The target is a STAS/SEC14 domain-containing protein from Labrys.

Target sequence: MVELHKHGALLTLRYLPPYGDRDERAYLDALIEIGRNESAFALLAVFAGGGGLSPAGEREQALWFKATRERFERHCRALAIVRPDANPRMIETFQRLWSMPLTATSDEQAARRFITQHMETA

Starting nanobody, numbered sequentially rather than by an antibody scheme: EVQLVESGGGVVQPGGSLRLSCAASGFILSYGVSYWYRQAAGIERELIATIFSDGGITYVDSVKGRFTISRDNSENTMYLQMNSLRAEDTGLYYCARVPFSFNWHEYWGQGTLVTVSS

Co-folded model of the target and the binder:
Amino acid sequence: MVELHKHGALLTLRYLPPYGDRDERAYLDALIEIGRNESAFALLAVFAGGGGLSPAGEREQALWFKATRERFERHCRALAIVRPDANPRMIETFQRLWSMPLTATSDEQAARRFITQHMETA
Amino acid sequence: EVQLVESGGGVVQPGGSLRLSCAASGFILSYGVSYWYRQAAGIERELIATIFSDGGITYVDSVKGRFTISRDNSENTMYLQMNSLRAEDTGLYYCARVPFSFNWHEYWGQGTLVTVSS
């Protein structure tokens, strides 16, 4: 199940069970929509773990990162990724792309506090 | 099929050299981050070298100056050149890869054994 919701400046992307055959396309379409945002926003991305994308989906996502890198950095004020087994390598990886405050954690409430804190001071 | 296949392990004397390979199929290595890990018997896997999509490289202190990670994008293959090998470098060497994805998912090879002994 993939959902993308906007509430004020907060975009919440959820990719959670139950999983279905259309979820990968829905996730990639959600990324496209996020990348088109031209106003200041924060992104909360919530995952439950599970399998990766198909090879075609991985390619599309990688091209999305490349194509949207500068626009995303311009408009995204805070990024929080929620998933089981979050680790420092996730933070390091995304910090090589972007300079905004970002975190990866297994605790959704901690992620929401992080976003609120950095949206108030930005 | 998505696969990572390590090769190049073997038995070598202290001070010797080995070159490990990690061949990727079913995806493009440069669209993500690639790692070398090692695991000695009875110990957790240790991250030893990283190569990022942009070509940036990091090493753990214990291998700096002795090991060199590299990637050949035309062959979709990552390498670890290991020089000045020591007995404590003995272990299973794994390649691992994470695509650029908010849904972080790690892919692992099966490992190749390196034994450094006289």

Every structure and binding outcome here is computed, and none has been measured.

## Mutant 1: F100L + N103Q

In the binder's CDR3, F100 lies against target F65 and L97, with its backbone hydrogen-bonded to Q61, while N103 touches target F47. With both replaced, predicted binding is improved, and this mutant becomes the parent. L100 keeps the F65 contact. Q103 adds packing on target G52 and L53 and hydrogen bonds to R83 and the G49 and G51 backbones. Its longer reach may help, but either substitution could be responsible.

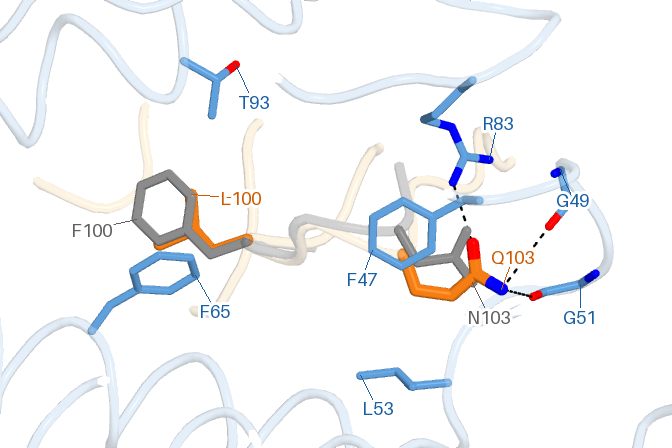
F100L + N103Q, with old side chains gray, new ones orange, and target residues, including F47, F65 and R83, blue. Throughout, dashed lines are the polar contacts of just the one model drawn; a bond that most other predictions lack is treated as absent in the text.

## Mutant 2: F102L + Q103G

Binder F102 sits in a hydrophobic pocket that includes target L31, F47, W64, L79, I81 and W98, and Q103 makes the hydrogen bonds just described. The mutant comes out far behind in the prediction. L102 reaches only L31, F47 and L79, and G103 hardly meets the target. An underfilled pocket and the missing amide probably both cost something.

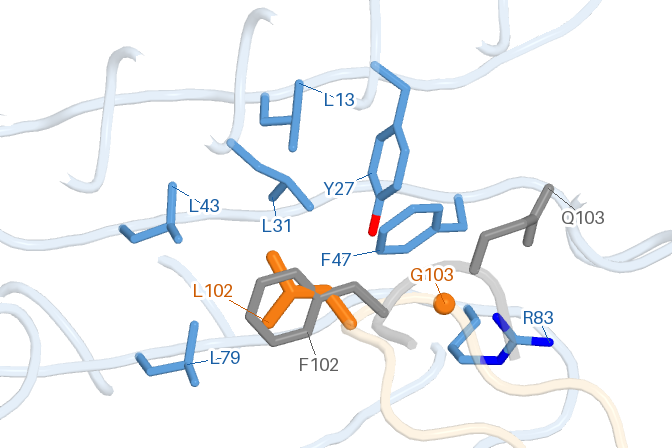
F102L + Q103G among target Y27, L31, F47, L79 and R83.

## Mutant 3: I28T + L100F

Binder I28 in CDR1 has no stable contact, and L100 rests on target F65. Predicted binding is reduced. T28 is equally unengaged, while F100 touches target F65 and T93, and binder Q103 loses its bond to target R83. The bulkier ring may displace the loop, though its effect is not isolated.

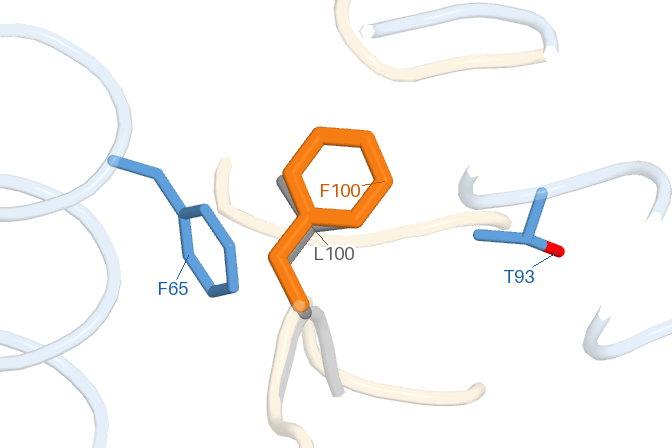
L100F beside target F65 and T93.

## Mutant 4: F52N

Binder F52 in CDR2 lies against target E92 and R96. Asparagine is predicted to destabilize the complex. It keeps only R96, and the salt bridge from binder D54 to that arginine disappears. The ring plausibly holds R96 in position for pairing.

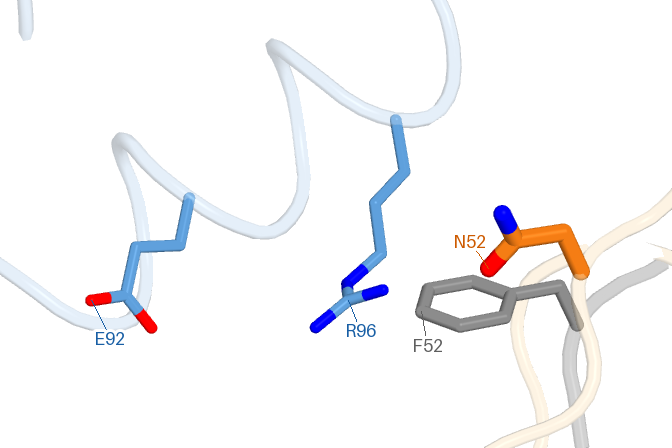
F52N with target E92 and R96.

## Mutant 5: S53Y

The next CDR2 residue, S53, makes no lasting contact with the target. Tyrosine comes out ahead in the prediction and is carried forward. It packs against target F65 and L97, while binder V33 gains target L97 and binder Y35 hydrogen-bonds to target T93. The ring likely covers a hydrophobic patch between two helices that serine cannot reach.

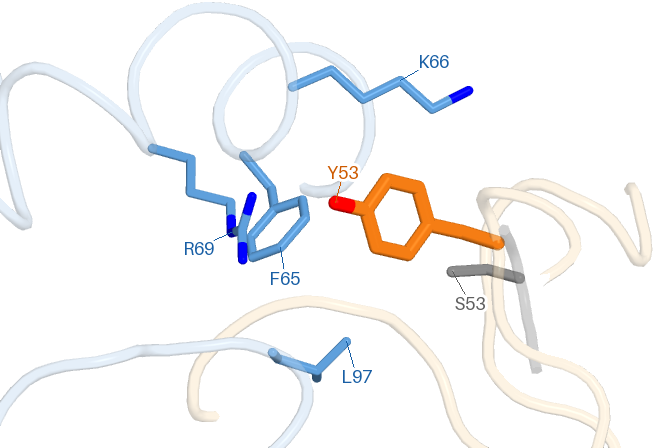
S53Y near target F65, K66, R69 and L97.

## Mutant 6: S30I

Binder S30 in CDR1 only grazes target K66. With isoleucine, predicted binding is reduced. I30 finds no partner, binder Y31 loses target K66, and the new V33 and Y35 contacts go. A branched hydrophobe here seems to disturb CDR1 without burying anything.

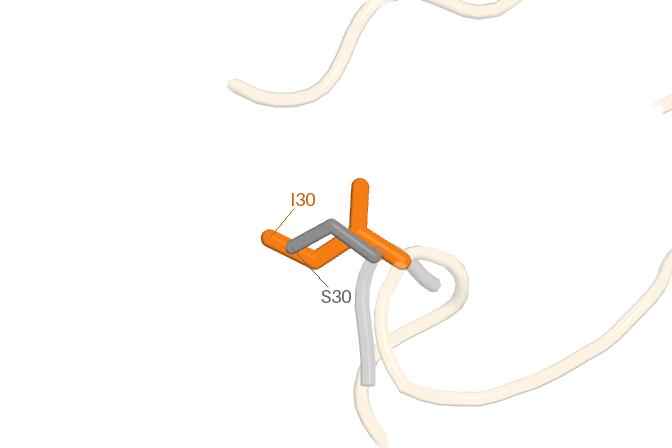
S30I, with no target residue near enough to draw.

## Mutant 7: G56Y + S101T

Binder G56 in CDR2 brushes target R96, and S101 in CDR3 hydrogen-bonds to target Q61. Predicted binding is essentially unchanged, so the parent stays. Y56 leans on R96, and T101 keeps the Q61 bond while adding target W64. Binder Q103 loses its bond to the target G51 backbone, which may offset the added packing.

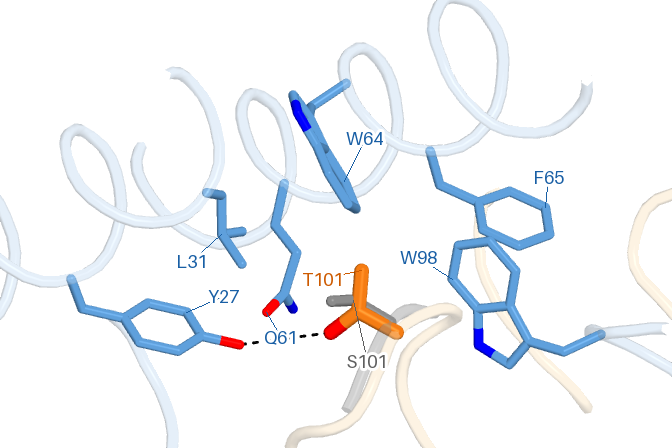
S101T near target Q61, W64, F65 and W98.

## Mutant 8: R97V

At the base of CDR3, binder R97 forms a salt bridge with target E58. The valine mutant falls behind in the prediction. V97 makes no stable contact, and binder P99 also comes off E58. Leaving that carboxylate unpaired is the likely cost.

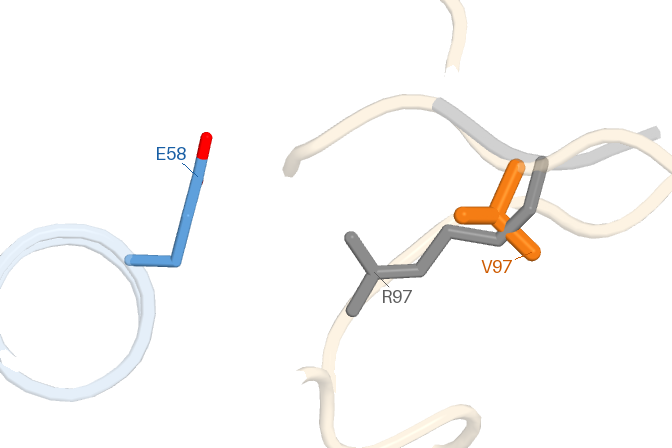
R97V opposite target E58.

## Mutant 9: Y31D + S101G

Binder Y31 lies along target R59, A62 and K66, and S101 hydrogen-bonds to target Q61. The pair is predicted to stabilize the complex, and both substitutions enter the parent. D31 forms salt bridges with R59 and K66, and the G101 backbone bonds to target W98. An acid suits this basic helix face, and glycine may let CDR3 settle more comfortably, but their shares cannot be separated.

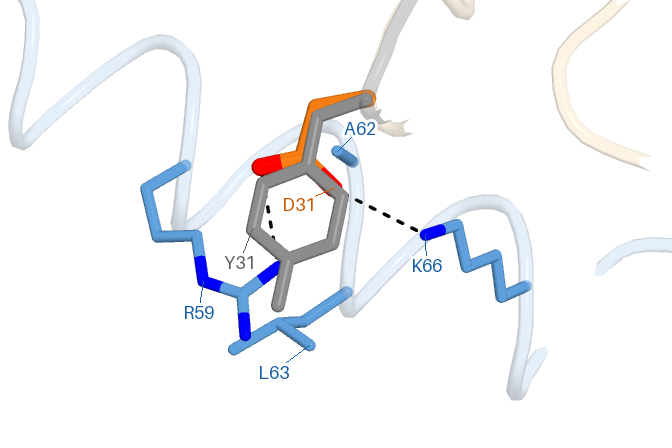
Y31D along target R59, A62, L63 and K66.

## Mutant 10: D31Y + L100G

Binder D31 holds those two salt bridges, and L100 now covers target A62, F65 and L97. Predicted binding is sharply reduced. Y31 touches only target A62 and L63, and G100 retains just a backbone bond to target Q61. Losing charge pairing and hydrophobic cover together probably explains the size of the drop.

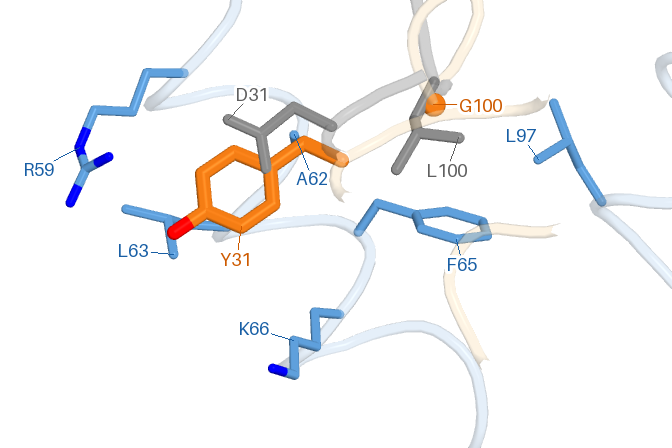
D31Y + L100G with target R59, A62, F65, K66 and L97.

## Mutant 11: Q103N + H105F

In this parent, binder Q103 packs against target Y27, F47 and L53, and H105 has no stable partner. The prediction comes out about level, and neither substitution is kept. N103 gives up L53 but hydrogen-bonds to target Q61, and F105 meets target G52. Either amide seems workable at 103, which cautions against crediting mutant 1 to glutamine alone.

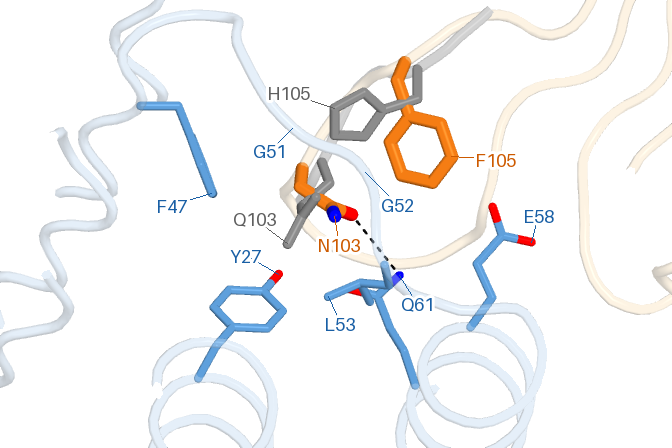
Q103N + H105F near target Y27, F47, G52, L53 and Q61.

## Mutant 12: R97K

Binder R97, still paired with target E58, becomes lysine. Predicted binding is about the same, and the parent retains arginine. K97 makes the same salt bridge. Taken with the valine result, this suggests that positive charge matters more than the group carrying it.

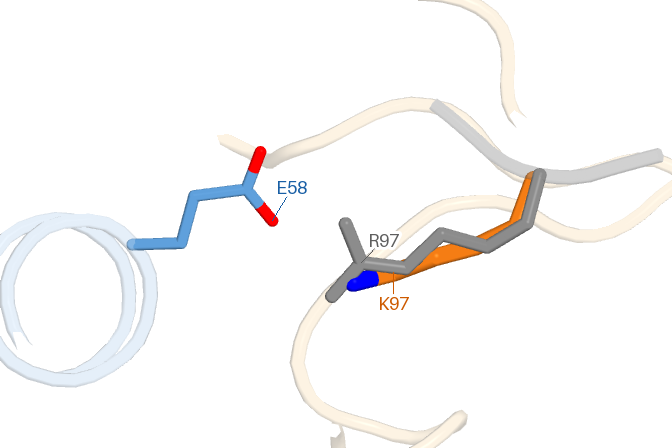
R97K opposite target E58.

## Mutant 13: L100P + Q103S

Binder L100 contacts target A62, F65 and L97, and Q103 contacts target Y27, F47 and L53. This combination is predicted to destabilize the complex severely. P100 keeps leucine's partners, whereas S103 exchanges its packing for a bond to target Q61. Serine may be too short, or proline may strain the loop in a way the contacts do not reveal.

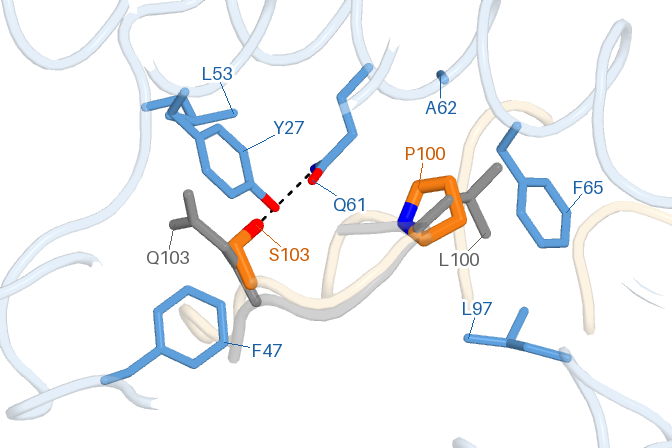
L100P + Q103S among target Y27, F47, Q61, F65 and L97.

## Mutant 14: Y53S + G101S

Both binder positions revert to serine: Y53, which packs against target F65, K66 and L97, and G101, which bonds to target W98. The mutant lands far behind in the prediction. S53 reaches nothing, and S101 bonds to target Q61 instead. Given mutant 5, the missing ring probably accounts for part of the loss, and position 101 may add to it.

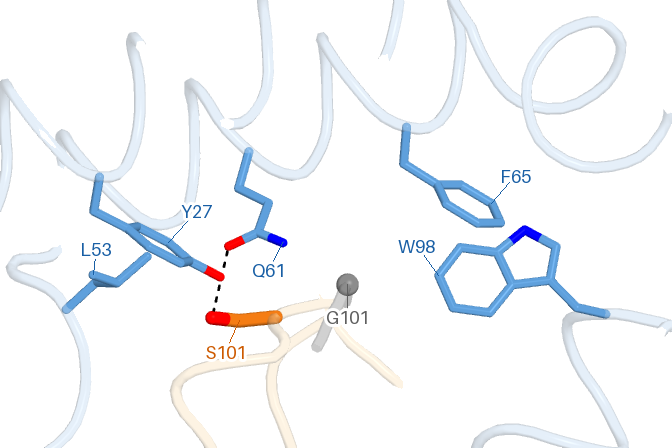
G101S near target Y27, Q61, F65 and W98.

## Mutant 15: L100I

Binder L100, on target A62, F65 and L97, is exchanged for its isomer. Predicted binding is effectively unchanged, and leucine stays. I100 holds the same partners and adds target K66, so this patch appears to accept either branching pattern.

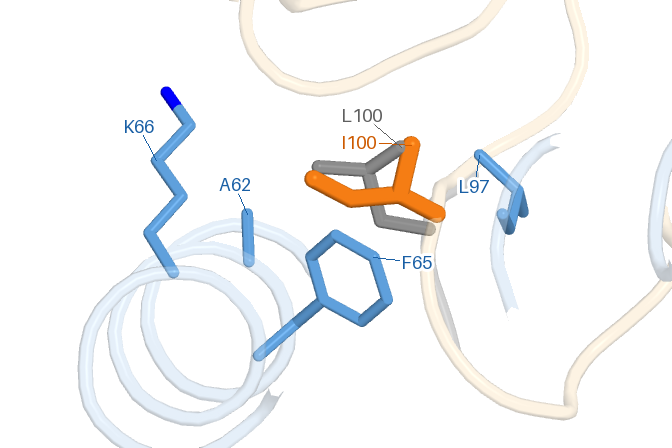
L100I against target A62, F65, K66 and L97.

## Mutant 16: V33A + R97L

Binder V33 in CDR1 touches target T93 and L97, while binder R97 pairs with target E58. Together the substitutions greatly reduce predicted binding. Neither new side chain keeps a stable contact. The lost salt bridge echoes mutant 8, and trimming V33 probably compounds it.

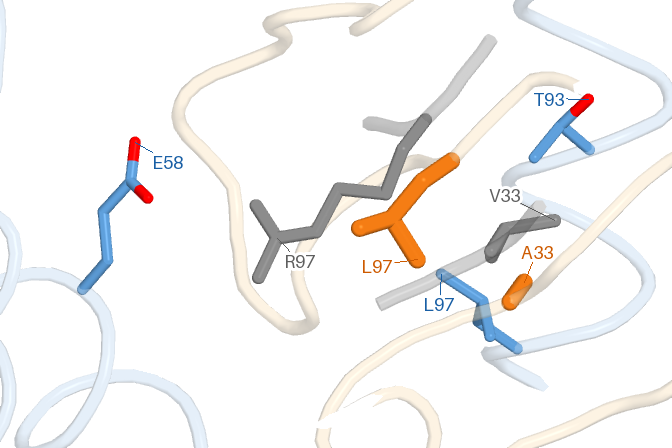
V33A + R97L with target E58, T93 and L97.

## Mutant 17: G101F + Y107K

Binder G101 bonds through its backbone to target W98, and Y107 skims target L53 and E58. The prediction puts this mutant behind the parent. F101 loses the bond but packs against target L31, Q61, W64 and W98, while K107 finds no partner. The new ring may crowd the pocket used by binder F102, which loses target F72, although the lysine could also contribute.

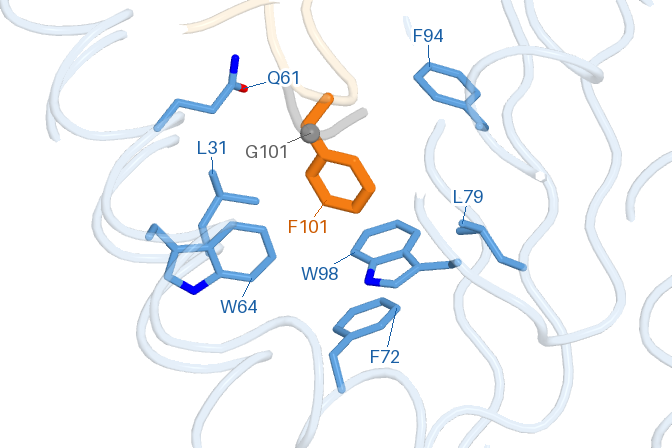
G101F among target L31, Q61, W64, F72 and W98.

## Mutant 18: L100I + E106M

Binder L100 covers target A62, F65 and L97, and E106 has no persistent contact in this parent. Predicted binding holds about steady, and the parent is retained. I100 behaves as in mutant 15, and M106 stays off the target, suggesting that the acid at 106 contributes little here.

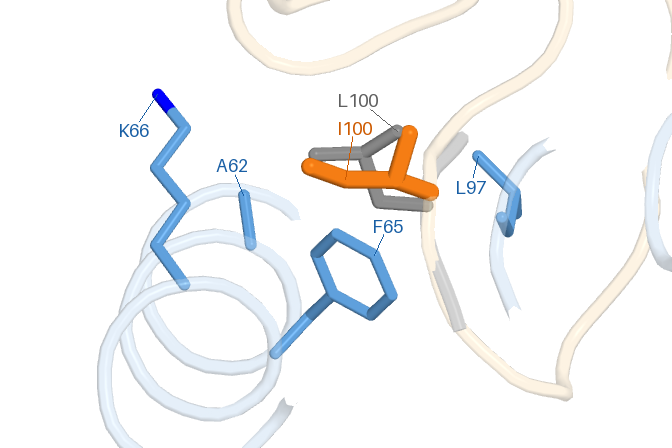
L100I beside target A62, F65, K66 and L97.

## Mutant 19: F102R

Binder F102 fills the pocket lined by target L31, L43, F47, W64, F72, L79, I81 and W98. Arginine is predicted to destabilize the complex drastically. R102 lies instead against target Y15, G51 and L53, and the nanobody shifts its pose. Most likely the pocket cannot accommodate a buried charge, so the loop loses its anchor.

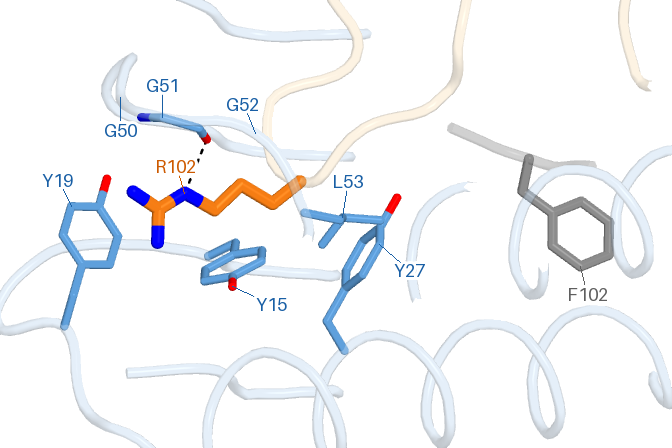
F102R, with the parent superimposed on the new pose, near target Y15, G51 and L53.

## The final design

The best design is mutant 9, which carries Y31D + S53Y + F100L + S101G + N103Q. It comes out far ahead of the starting nanobody in the prediction, with a confidently modelled interface.

Final sequence: EVQLVESGGGVVQPGGSLRLSCAASGFILSDGVSYWYRQAAGIERELIATIFYDGGITYVDSVKGRFTISRDNSENTMYLQMNSLRAEDTGLYYCARVPLGFQWHEYWGQGTLVTVSS

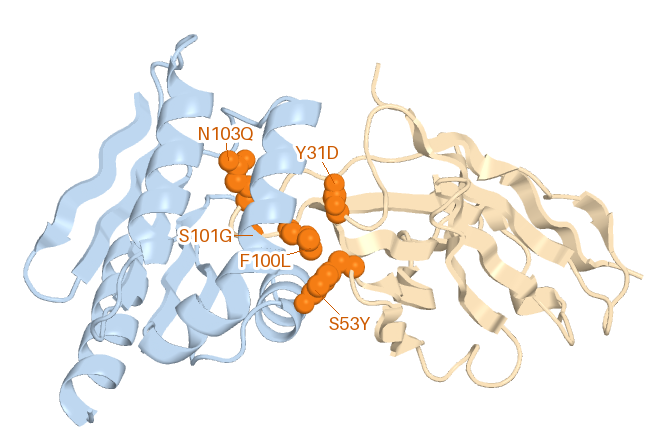
The final complex, with the target pale blue, the binder pale orange, and side chains that differ from the start as orange spheres.

## What this target wants

The predictions favor a CDR3 anchored by phenylalanine at 102 in the target's hydrophobic pocket. Around it they prefer leucine or isoleucine at 100, glycine at 101 and an amide at 103, though these preferences rest mostly on paired substitutions. Binder W104 packs against target R83, M90, T93 and F94, but is never varied.

Beyond the pocket, they favor matched charges: arginine or lysine at binder 97 for target E58, and probably aspartate at binder 31 for target R59 and K66. Aromatic rings suit binder 52, against target R96, and binder 53, over target F65 and L97. Binder V33 also seems worth keeping.

They disfavor a positive charge at 102, an uncharged residue at 97, isoleucine at 30 and, less certainly, a large ring at 101 or smaller side chains at 100 and 102. Extra contacts alone do not reliably improve predicted binding.